Nanobody substitutions against a Clostridium HNH endonuclease

The target was an HNH endonuclease from Clostridium, possibly a single domain of it: MLKCQICGKPADKHHIVYRSQGGVDFPLNFKYLCSEHHRGKSGPHKNRKLDLLYKVEMQQKLEKLLYKEFYTLDELVNLLQINKGMLKKLLKEYKLYKEGYRSFDVIYRLMGKKKYTEYMLQEYYDFIGNF

The starting binder was this nanobody (VHH): EVQLVESGGGVVQPGGSLRLSCAASGFTIGKYAMSWVRQAPGKGPEWVSSITPDGEFALYADSVKGRFTISRDNSKNTLYLQMNSLRPEDTALYYCAKEYPNGPGFEYSSQGTLVTVSS

Folding the sequences together gives this model.
């Protein structure tokens, strides 16, 4: 039985980058959350700041995992746990170099064609103005 | 009622260290992302750091990265900020904050804890 990463209650899978946002099924795009921490008011579906925090977390985990500039398709299959056919489809619009795919392109695509940085969280706090 | 009470502020010399605490009551911090925010005299509020509900991931403003460490002890319902290598520009009133489930606001105490870094 899947357990909530926050409270330990029975959980289901949450896509950090939603399928509607271009998200892909692979382990780094998953959190396991109970109904309250998934879809409730303390979860990412109803808390924009938490949603953004999880996306920045995923971005940074991908950057640490894919620290080299280039990765072959076989390396990516092994590191990301995405099947080869799916990776080829996802990466068809990105250049395949002699050394492999550029890690920036792979990460960008896996994040739904967007880069998530702590600057986005900073902007959110700046938007709310004075405390 | 939700309360956040900051403590651990004080006067230190440049290069010194302080550890801030934020004791929460009226809610379980383990369910929420938590943040530290500071406001220097005459300036607007500045985000310092945020941490995920389970404590596995934290973010820092560039101005404090490498010097400050946010942490949480959910069993004690308490948030911490370890501040090392303090600089005069770190002088500010420090607040802990519970991230709102919806919308842009914060829930935090009205008081904060004052950190003054000076010779």
């Amino acid at each position: 039985m899947l357990k909530c990463q926050i409270c330990g209650k029975p959980a289901d899978k949450h896509h950090i980058v939603y399928r509607s946002q271009g998200g892909v099924d692979f382990p780094l795009n998953f959190k396991y959350l109970c109904s309250e921490h998934h879809r409730g008011k303390s979860g990412p579906h109803k808390n924009r700041k938490l949603d953004l925090l999880y996306k920045v977390e995923m971005q940074q985990k991908l950057e640490k995992l894919l620290y080299k500039e280039f990765y072959t398709l076989d390396e990516l299959v092994n590191l990301l746990q995405i099947n080869k056919g799916m990776l080829k489809k996802l990466l068809k619009e990105y250049k395949l170099y002699k050394e492999g795919y550029r890690s920036f392109d792979v990460i960008y695509r896996l994040m739904g064609k967007k880069k998530y940085t702590e600057y986005m969280l900073q902007e959110y706090y700046d938007f709310i103005g004075n405390f | 009622e939700v309360q956040l009470v900051e403590s651990g502020g004080g006067v230190v010399q440049p290069g010194g260290s302080l550890r801030l605490s934020c004791a929460a009551s009226g809610f379980t911090i383990g369910k929420y992302a938590m943040s530290w925010v500071r406001q220097a005299p005459g300036k607007g509020p500045e985000w310092v750091s945020s941490i995920t509900p389970d404590g596995e991931f934290a973010l820092y403003a560039d101005s404090v990265k490498g010097r400050f460490t946010i942490s949480r002890d959910n069993s004690k319902n308490t948030l911490y900020l370890q501040m090392n290598s303090l600089r005069p520009e770190d002088t500010a009133l420090y607040y802990c904050a519970k991230e709102y489930p919806n919308g842009p606001g914060f829930e935090y105490s009205s008081q904060g804890t004052l950190v003054t870094v000076s010779s």

The site took in a helical stretch of the target from Arg48 to Gln60, an aromatic-rich region from Glu118 to Phe131, and nearby residues including Ile6, Lys31 and His37. All structures and outcomes here were model predictions, not experimental results. Numbering runs sequentially along each chain rather than by an antibody scheme, and every substitution was on the binder. The starting design could not be placed on the target with confidence.

1. The first mutant combined Gly30Pro in CDR1, Phe57His in CDR2 and Asn102Asp in CDR3, one substitution per binding loop. The old residues had no assignable contacts. The predicted change in binding was a decrease from the start. The mutant also lacked a reliable pose, so there were no contacts to explain why.

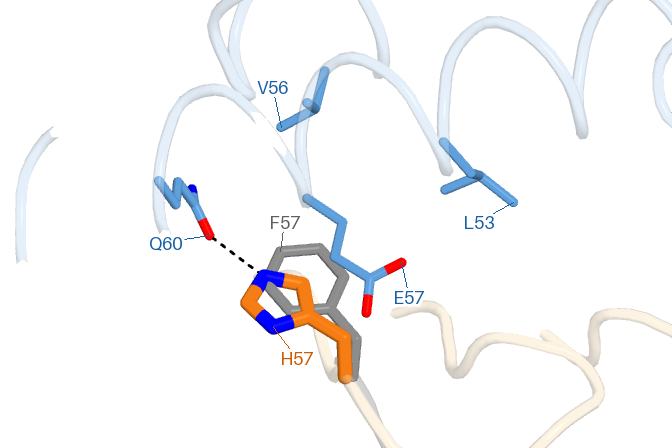
Phe57His, with the old side chain gray, the new one orange, and target Leu53, Val56, Glu57 and Gln60 blue. Throughout, dashed lines are the polar contacts of just the one model drawn; the text counts only contacts that most of the models share.

2. Gly30Arg and Gly103Ile put large side chains on two glycines of the starting design, neither with a known partner. Owing to this pair, the modelled complex weakened. Its placement remained uncertain, and I could not separate the effects of the two substitutions.

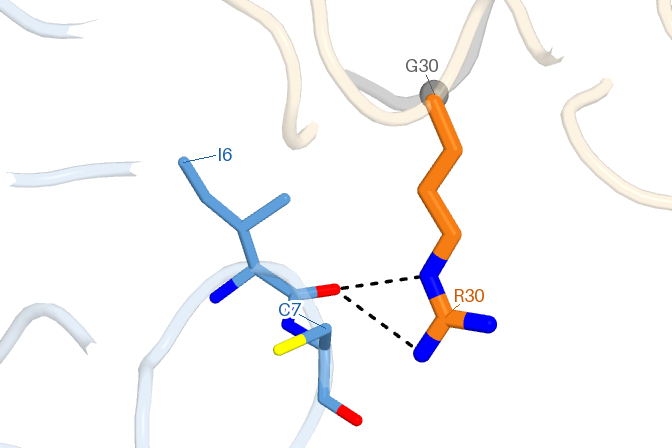
Gly30Arg beside target Ile6 and Cys7.

3. Gly103Lys alone replaced the same CDR3 glycine with a long, positively charged residue. As I read the prediction, it was a gain for binding, and this became the best design so far. The binder now had a credible pose, with the backbone of Lys103 hydrogen-bonded to target Lys49 and Tyr124. Since these were backbone bonds, the benefit may have come from loop shape more than from charge.

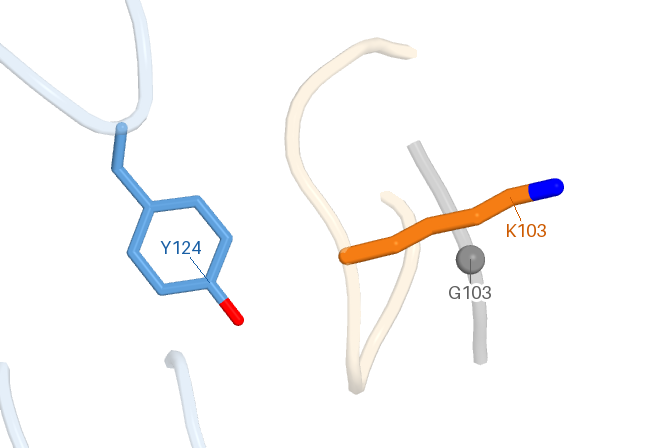
Gly103Lys near target Tyr124, with the two designs overlaid.

4. Pro104Ser replaced the next CDR3 residue, whose ring rested against target Tyr124. When it came to this substitution, predicted binding got far worse. The mutant no longer had a dependable position on the target. Proline restricts the backbone and offers a nonpolar surface, and a small, polar serine probably supplied neither service.

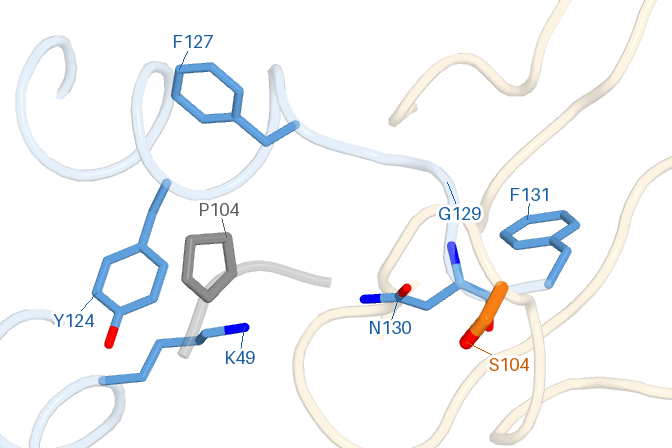
Pro104Ser in an overlay with target Lys49, Tyr124, Phe127 and Phe131.

5. Ala33Ile and Glu56Ser came together. In CDR1, Ala33 only grazed target Leu53. In CDR2, Glu56 formed a salt bridge with target Lys31 but sat near the like charge of target Glu57. The mutant was predicted to be strongly affinity-enhancing, and both substitutions were carried forward. Ile33 packed against target Lys49, Leu50 and Leu53, while Ser56 hydrogen-bonded to target Lys31 and Glu57. Filling a gap and removing a repulsion plausibly outweighed the loss of CDR1 contacts with target Ser42, though neither substitution was tested alone.

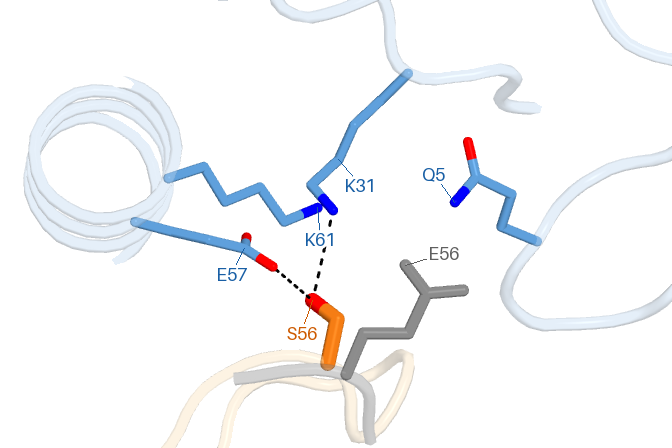
Glu56Ser among target Gln5, Lys31, Glu57 and Lys61.

6. Tyr100Ala, Lys103Thr and Gly105Ser all fell in CDR3. Tyr100 and Lys103 had bonded to target Lys49 through their backbones, and Gly105 had brushed target Lys49 and Tyr124. After these substitutions, the computed affinity was lower. Ala100 had no stable contact, and Thr103 and Ser105 only skimmed target Tyr124 and Asn130, respectively. Both backbone bonds were gone, as was the bond from binder Glu99 to target Tyr125, which suggested that the loop had shifted.

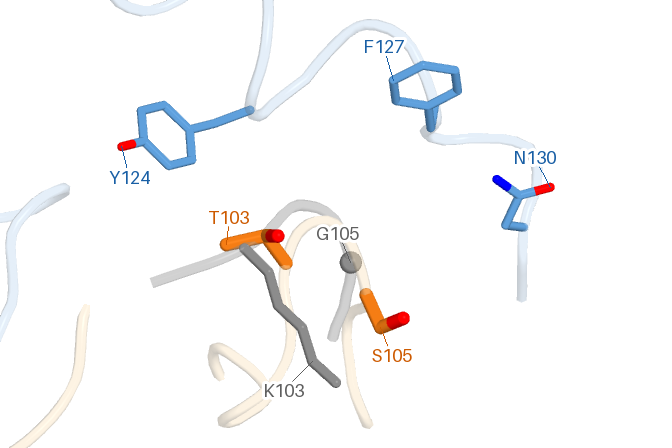
Lys103Thr and Gly105Ser with target Tyr124, Phe127 and Asn130.

7. This mutant carried Gly30Ser, Pro53Leu and Gly105Ser. Pro53 in CDR2 lay against target Ile6 and Leu50, while both glycines made only glancing contacts. The predicted change in binding was about nil, and the mutant was not kept. Leu53 additionally reached target Ser42, and the Ser30 backbone bonded to target His37. Losses elsewhere, including the salt bridge from binder Asp54 to target Lys31, may have cancelled those gains.

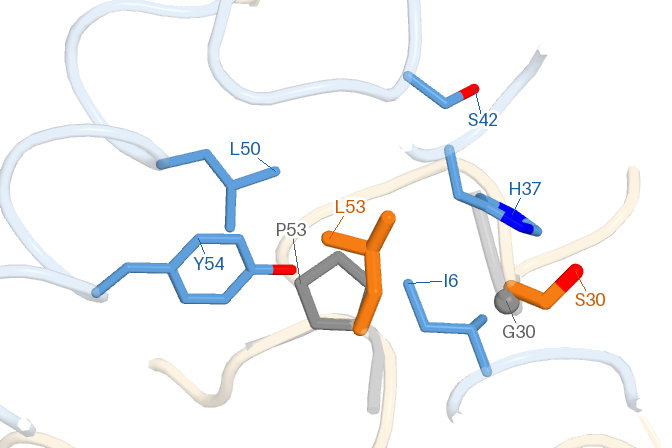
Pro53Leu and Gly30Ser with target Ile6, His37, Ser42 and Leu50.

8. Ile33Leu, Leu59Glu and Pro101Ala were next. Ile33 sat on target Lys49, Leu50 and Leu53, and Leu59 on target Leu53, Glu118, Leu121 and Tyr125. Pro101 touched target Asn47 and shared a backbone hydrogen bond with target Lys49. With these substitutions, the modelled complex weakened greatly, and no trustworthy pose remained. I suspected the cost of putting a carboxylate in a largely nonpolar patch beside target Glu118, but either of the other changes could have contributed.

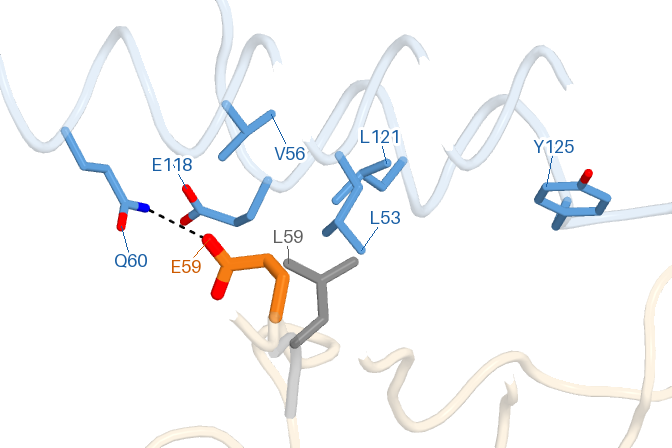
Leu59Glu among target Leu53, Glu118, Leu121 and Tyr125.

9. Ser50Val, Pro53Leu and Pro104Ile introduced three branched, nonpolar side chains. Ser50 had just reached target Tyr125, Pro53 had met target Ile6 and Leu50, and Pro104 had lain against target Tyr124 and Phe127. I read this prediction as a loss for binding. Val50 picked up target Leu53 and binder Leu53 added target Ser42, but Ile104 kept only target Phe127. Binder Trp47, Thr52 and Asp54 also lost packing, perhaps because removing two prolines changed how the loops sat.

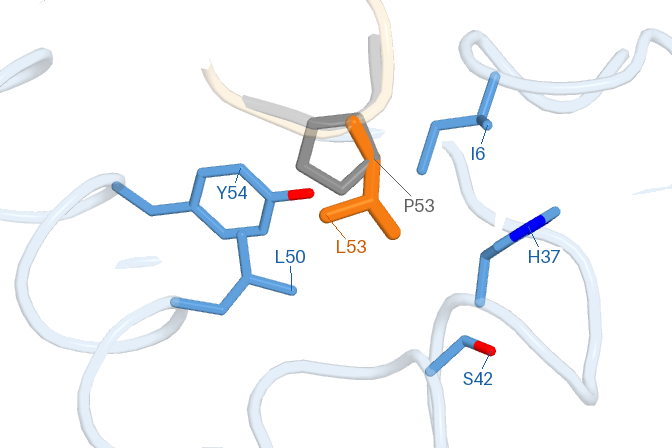
Pro53Leu near target Ile6, Ser42, Leu50 and Tyr54.

10. Ser50Asp, Phe57Met and Tyr100Leu changed the serine near target Tyr125, the ring spanning target Leu53, Val56, Glu57 and Gln60, and a backbone partner of target Lys49. The prediction marked this mutant as sharply affinity-lowering. Asp50 hydrogen-bonded to target Tyr125, but binder Glu99 lost its own hold on that tyrosine. Met57 covered only target Val56 and Glu57, and Leu100 scarcely met target Lys49. The new polar contacts apparently could not make up for the lost packing and bonds.

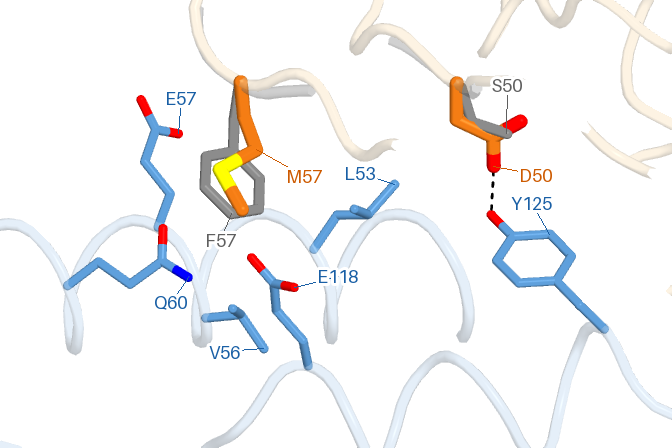
Phe57Met and Ser50Asp with target Leu53, Val56, Glu57 and Tyr125.

11. Pro53Leu was paired with Tyr100Asp, replacing the proline on target Ile6 and Leu50 and the tyrosine whose backbone bonded to target Lys49. Afterwards, the expected affinity was far lower. Binder Leu53 again added target Ser42, and Asp100 kept the backbone bond. However, binder Pro101 lost its bond to target Lys49, and binder Pro104 came off target Tyr124. Since Pro53Leu had been tolerated in mutant 7, my guess was that a negative charge next to binder Glu99 unsettled CDR3.

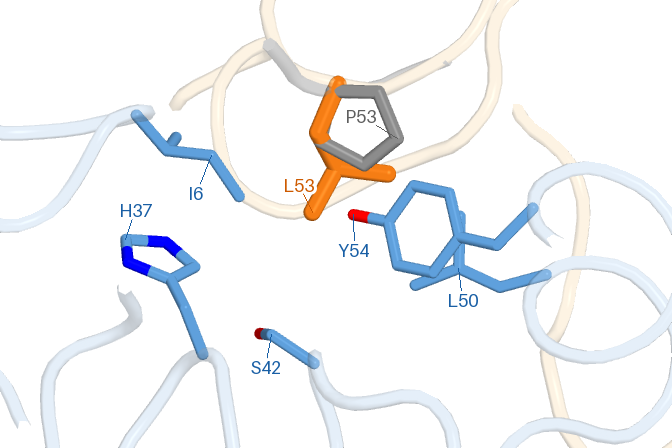
Pro53Leu with target Ile6, His37, Ser42 and Leu50.

12. Lys31Asp, Tyr100Arg and Lys103Thr redistributed charge across CDR1 and CDR3. The binder's Lys31 had lightly touched target Glu36, His37 and Ser42, and the other two had made backbone bonds to target Lys49. The predicted change in binding was an increase, making this the best design so far. Asp31 hydrogen-bonded to target His37 and packed against target Ser42, while Arg100 and Thr103 retained the backbone bonds. The new contacts pointed to the short aspartate as a better partner for the histidine, although no mutant isolated it.

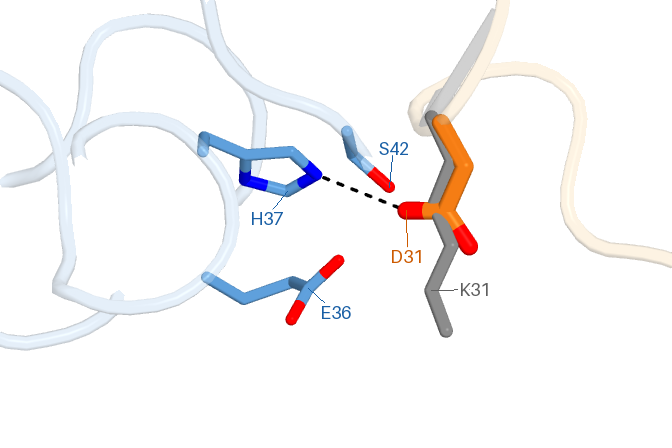
Lys31Asp beside target Glu36, His37 and Ser42.

13. Thr52Leu, Asp54Tyr and Tyr108Val followed. Thr52 rested on target Leu53 and Tyr54, and Tyr108 on target Phe131. Asp54 touched target Gln5 and Ile6 and formed a salt bridge with target Lys31. Owing to these substitutions, the modelled complex became much weaker. The larger CDR2 residues still packed, but the salt bridge vanished, along with the bonds from binder Ser56 to target Lys31 and Glu57. Val108 made no lasting contact. Added bulk was probably a poor trade for that polar network.

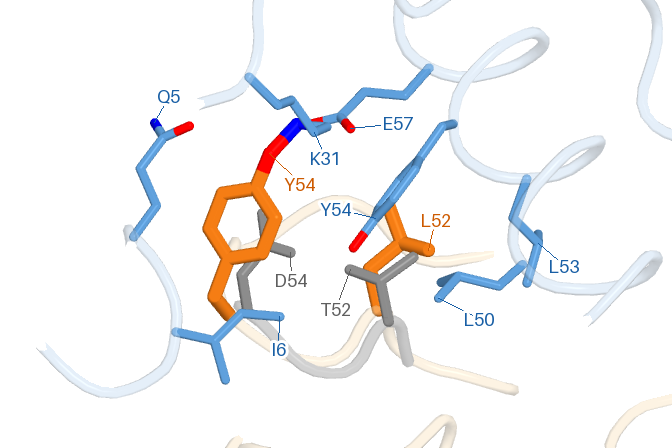
Asp54Tyr and Thr52Leu with target Gln5, Ile6, Lys31, Leu53 and Tyr54.

14. Pro53Met and Phe57Ser altered two CDR2 residues, the proline against target Ile6 and Leu50 and the phenylalanine across target Leu53, Val56, Glu57 and Gln60. For this pair, predicted binding got far worse. The binder could not be positioned reliably, so the new contacts were unknown. A serine could hardly have covered the same surface as the ring, though losing the proline may also have mattered.

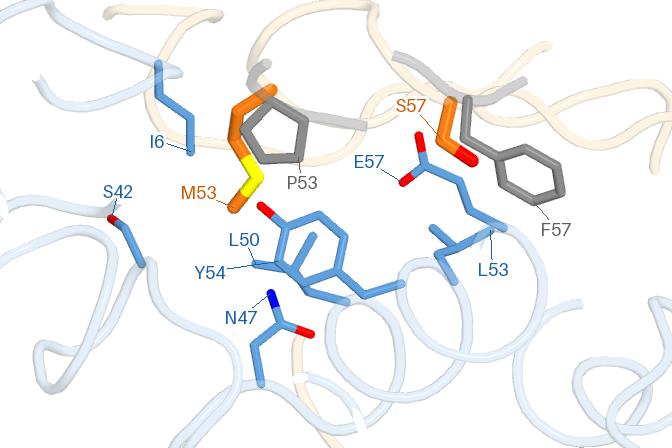
Phe57Ser and Pro53Met with target Ile6, Leu50, Leu53 and Glu57.

15. Arg100Ser and Thr103Ser shortened two residues that held target Lys49 through their backbones. The mutant was predicted to be roughly affinity-preserving and did not replace the best design so far. Both serines made the same backbone bonds. That suggested that neither the arginine's charge nor the threonine's methyl group was essential here.

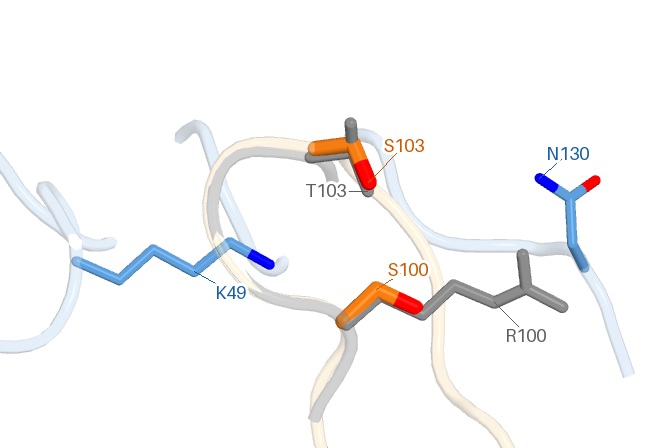
Arg100Ser and Thr103Ser near target Lys49 and Asn130.

16. Phe57His, Gly105Ile and Phe106Ile were combined. Phe57 covered its patch from target Leu53 to Gln60, Gly105 skimmed target Lys49, Tyr124, Phe127 and Asn130, and Phe106 leaned on target Phe131. After the substitutions, the computed affinity was lower. His57 retained only target Glu57, Ile105 grazed target Lys49, and Ile106 met target Tyr125 instead of Phe131. Reduced aromatic packing at two places was a likely cause.

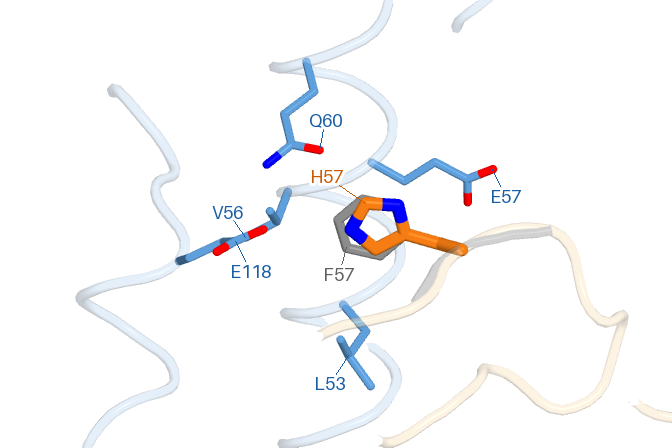
Phe57His with target Leu53, Val56, Glu57, Gln60 and Glu118.

17. Gly105Asn alone added a polar side chain where the glycine had faint contacts with target Lys49, Tyr124, Phe127 and Asn130. Predicted binding stayed about where it was, and the substitution was not carried forward. Asn105 found no steady partner, although binder Ser50 gained packing against target Tyr125. Position 105 seemed to contribute little directly.

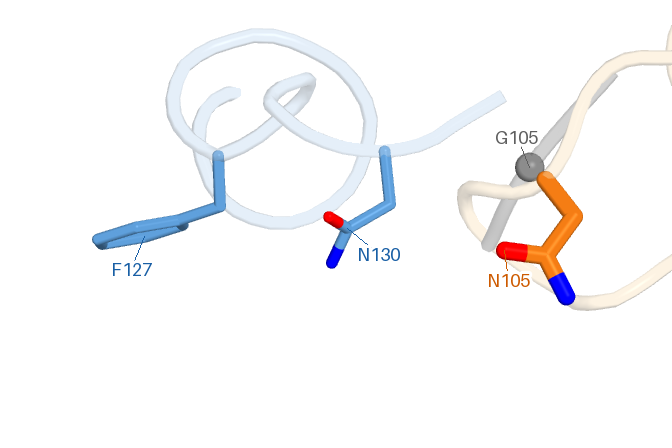
Gly105Asn near target Phe127 and Asn130.

18. Ile33Gln, Pro101Asp and Pro104Met replaced the isoleucine on target Lys49, Leu50 and Leu53 and two CDR3 prolines. In the best design so far, Pro101 only brushed target Asn47 and Lys49, and Pro104 target Tyr124 and Asn130. By my reading, the prediction was a large loss for binding. Yet Gln33 kept the packing and bonded to the backbone of target Leu50, Met104 lay against target Tyr124 and Ile128, and Asp101 made light contacts. Some packing was lost elsewhere, but the contacts did not explain so large a drop. Burying a polar amide or loosening CDR3 may have been responsible.

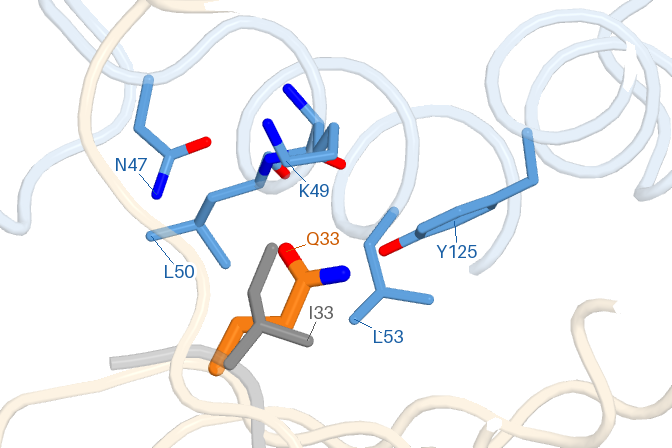
Ile33Gln among target Asn47, Lys49, Leu50 and Leu53.

The best design overall was mutant 12, which was predicted to bind far better than the start and had a confidently modelled interface. It carried Lys31Asp, Ala33Ile, Glu56Ser, Tyr100Arg and Gly103Thr: EVQLVESGGGVVQPGGSLRLSCAASGFTIGDYIMSWVRQAPGKGPEWVSSITPDGSFALYADSVKGRFTISRDNSKNTLYLQMNSLRPEDTALYYCAKERPNTPGFEYSSQGTLVTVSS

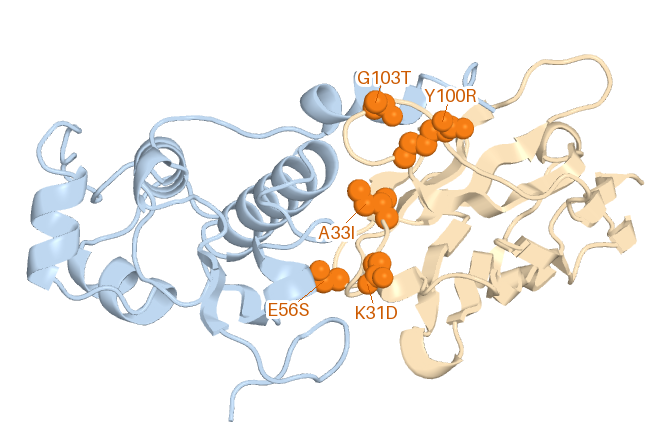
The whole final complex, with the target pale blue, the binder pale orange, and side chains that differ from the start as orange spheres.

Taken together, the predictions favored a nonpolar core around target Leu53, formed by an isoleucine at binder position 33, a phenylalanine at 57 and a leucine at 59. Binder Val37, Pro45, Trp47, Phe106 and Tyr108 supplied a second nonpolar surface for target Tyr125, Ile128 and Phe131. Around these, the favored side chains were short and polar: Asp31 for target His37, Asp54 for target Lys31, and a neutral Ser56 for target Lys31 and Glu57. CDR3 held target Lys49 through a salt bridge from Glu99 and the backbones at 100 and 103, where serines served about equally well.

The predictions went against mutants that replaced binder Phe57 or Pro104, put acidic residues at 59 or 100, or crowded 52 and 54 with larger side chains. Only Pro104 among these was tested alone, so the other warnings rested on combinations. Extra contacts generally did not improve predicted binding when they came at the expense of existing packing or hydrogen bonds.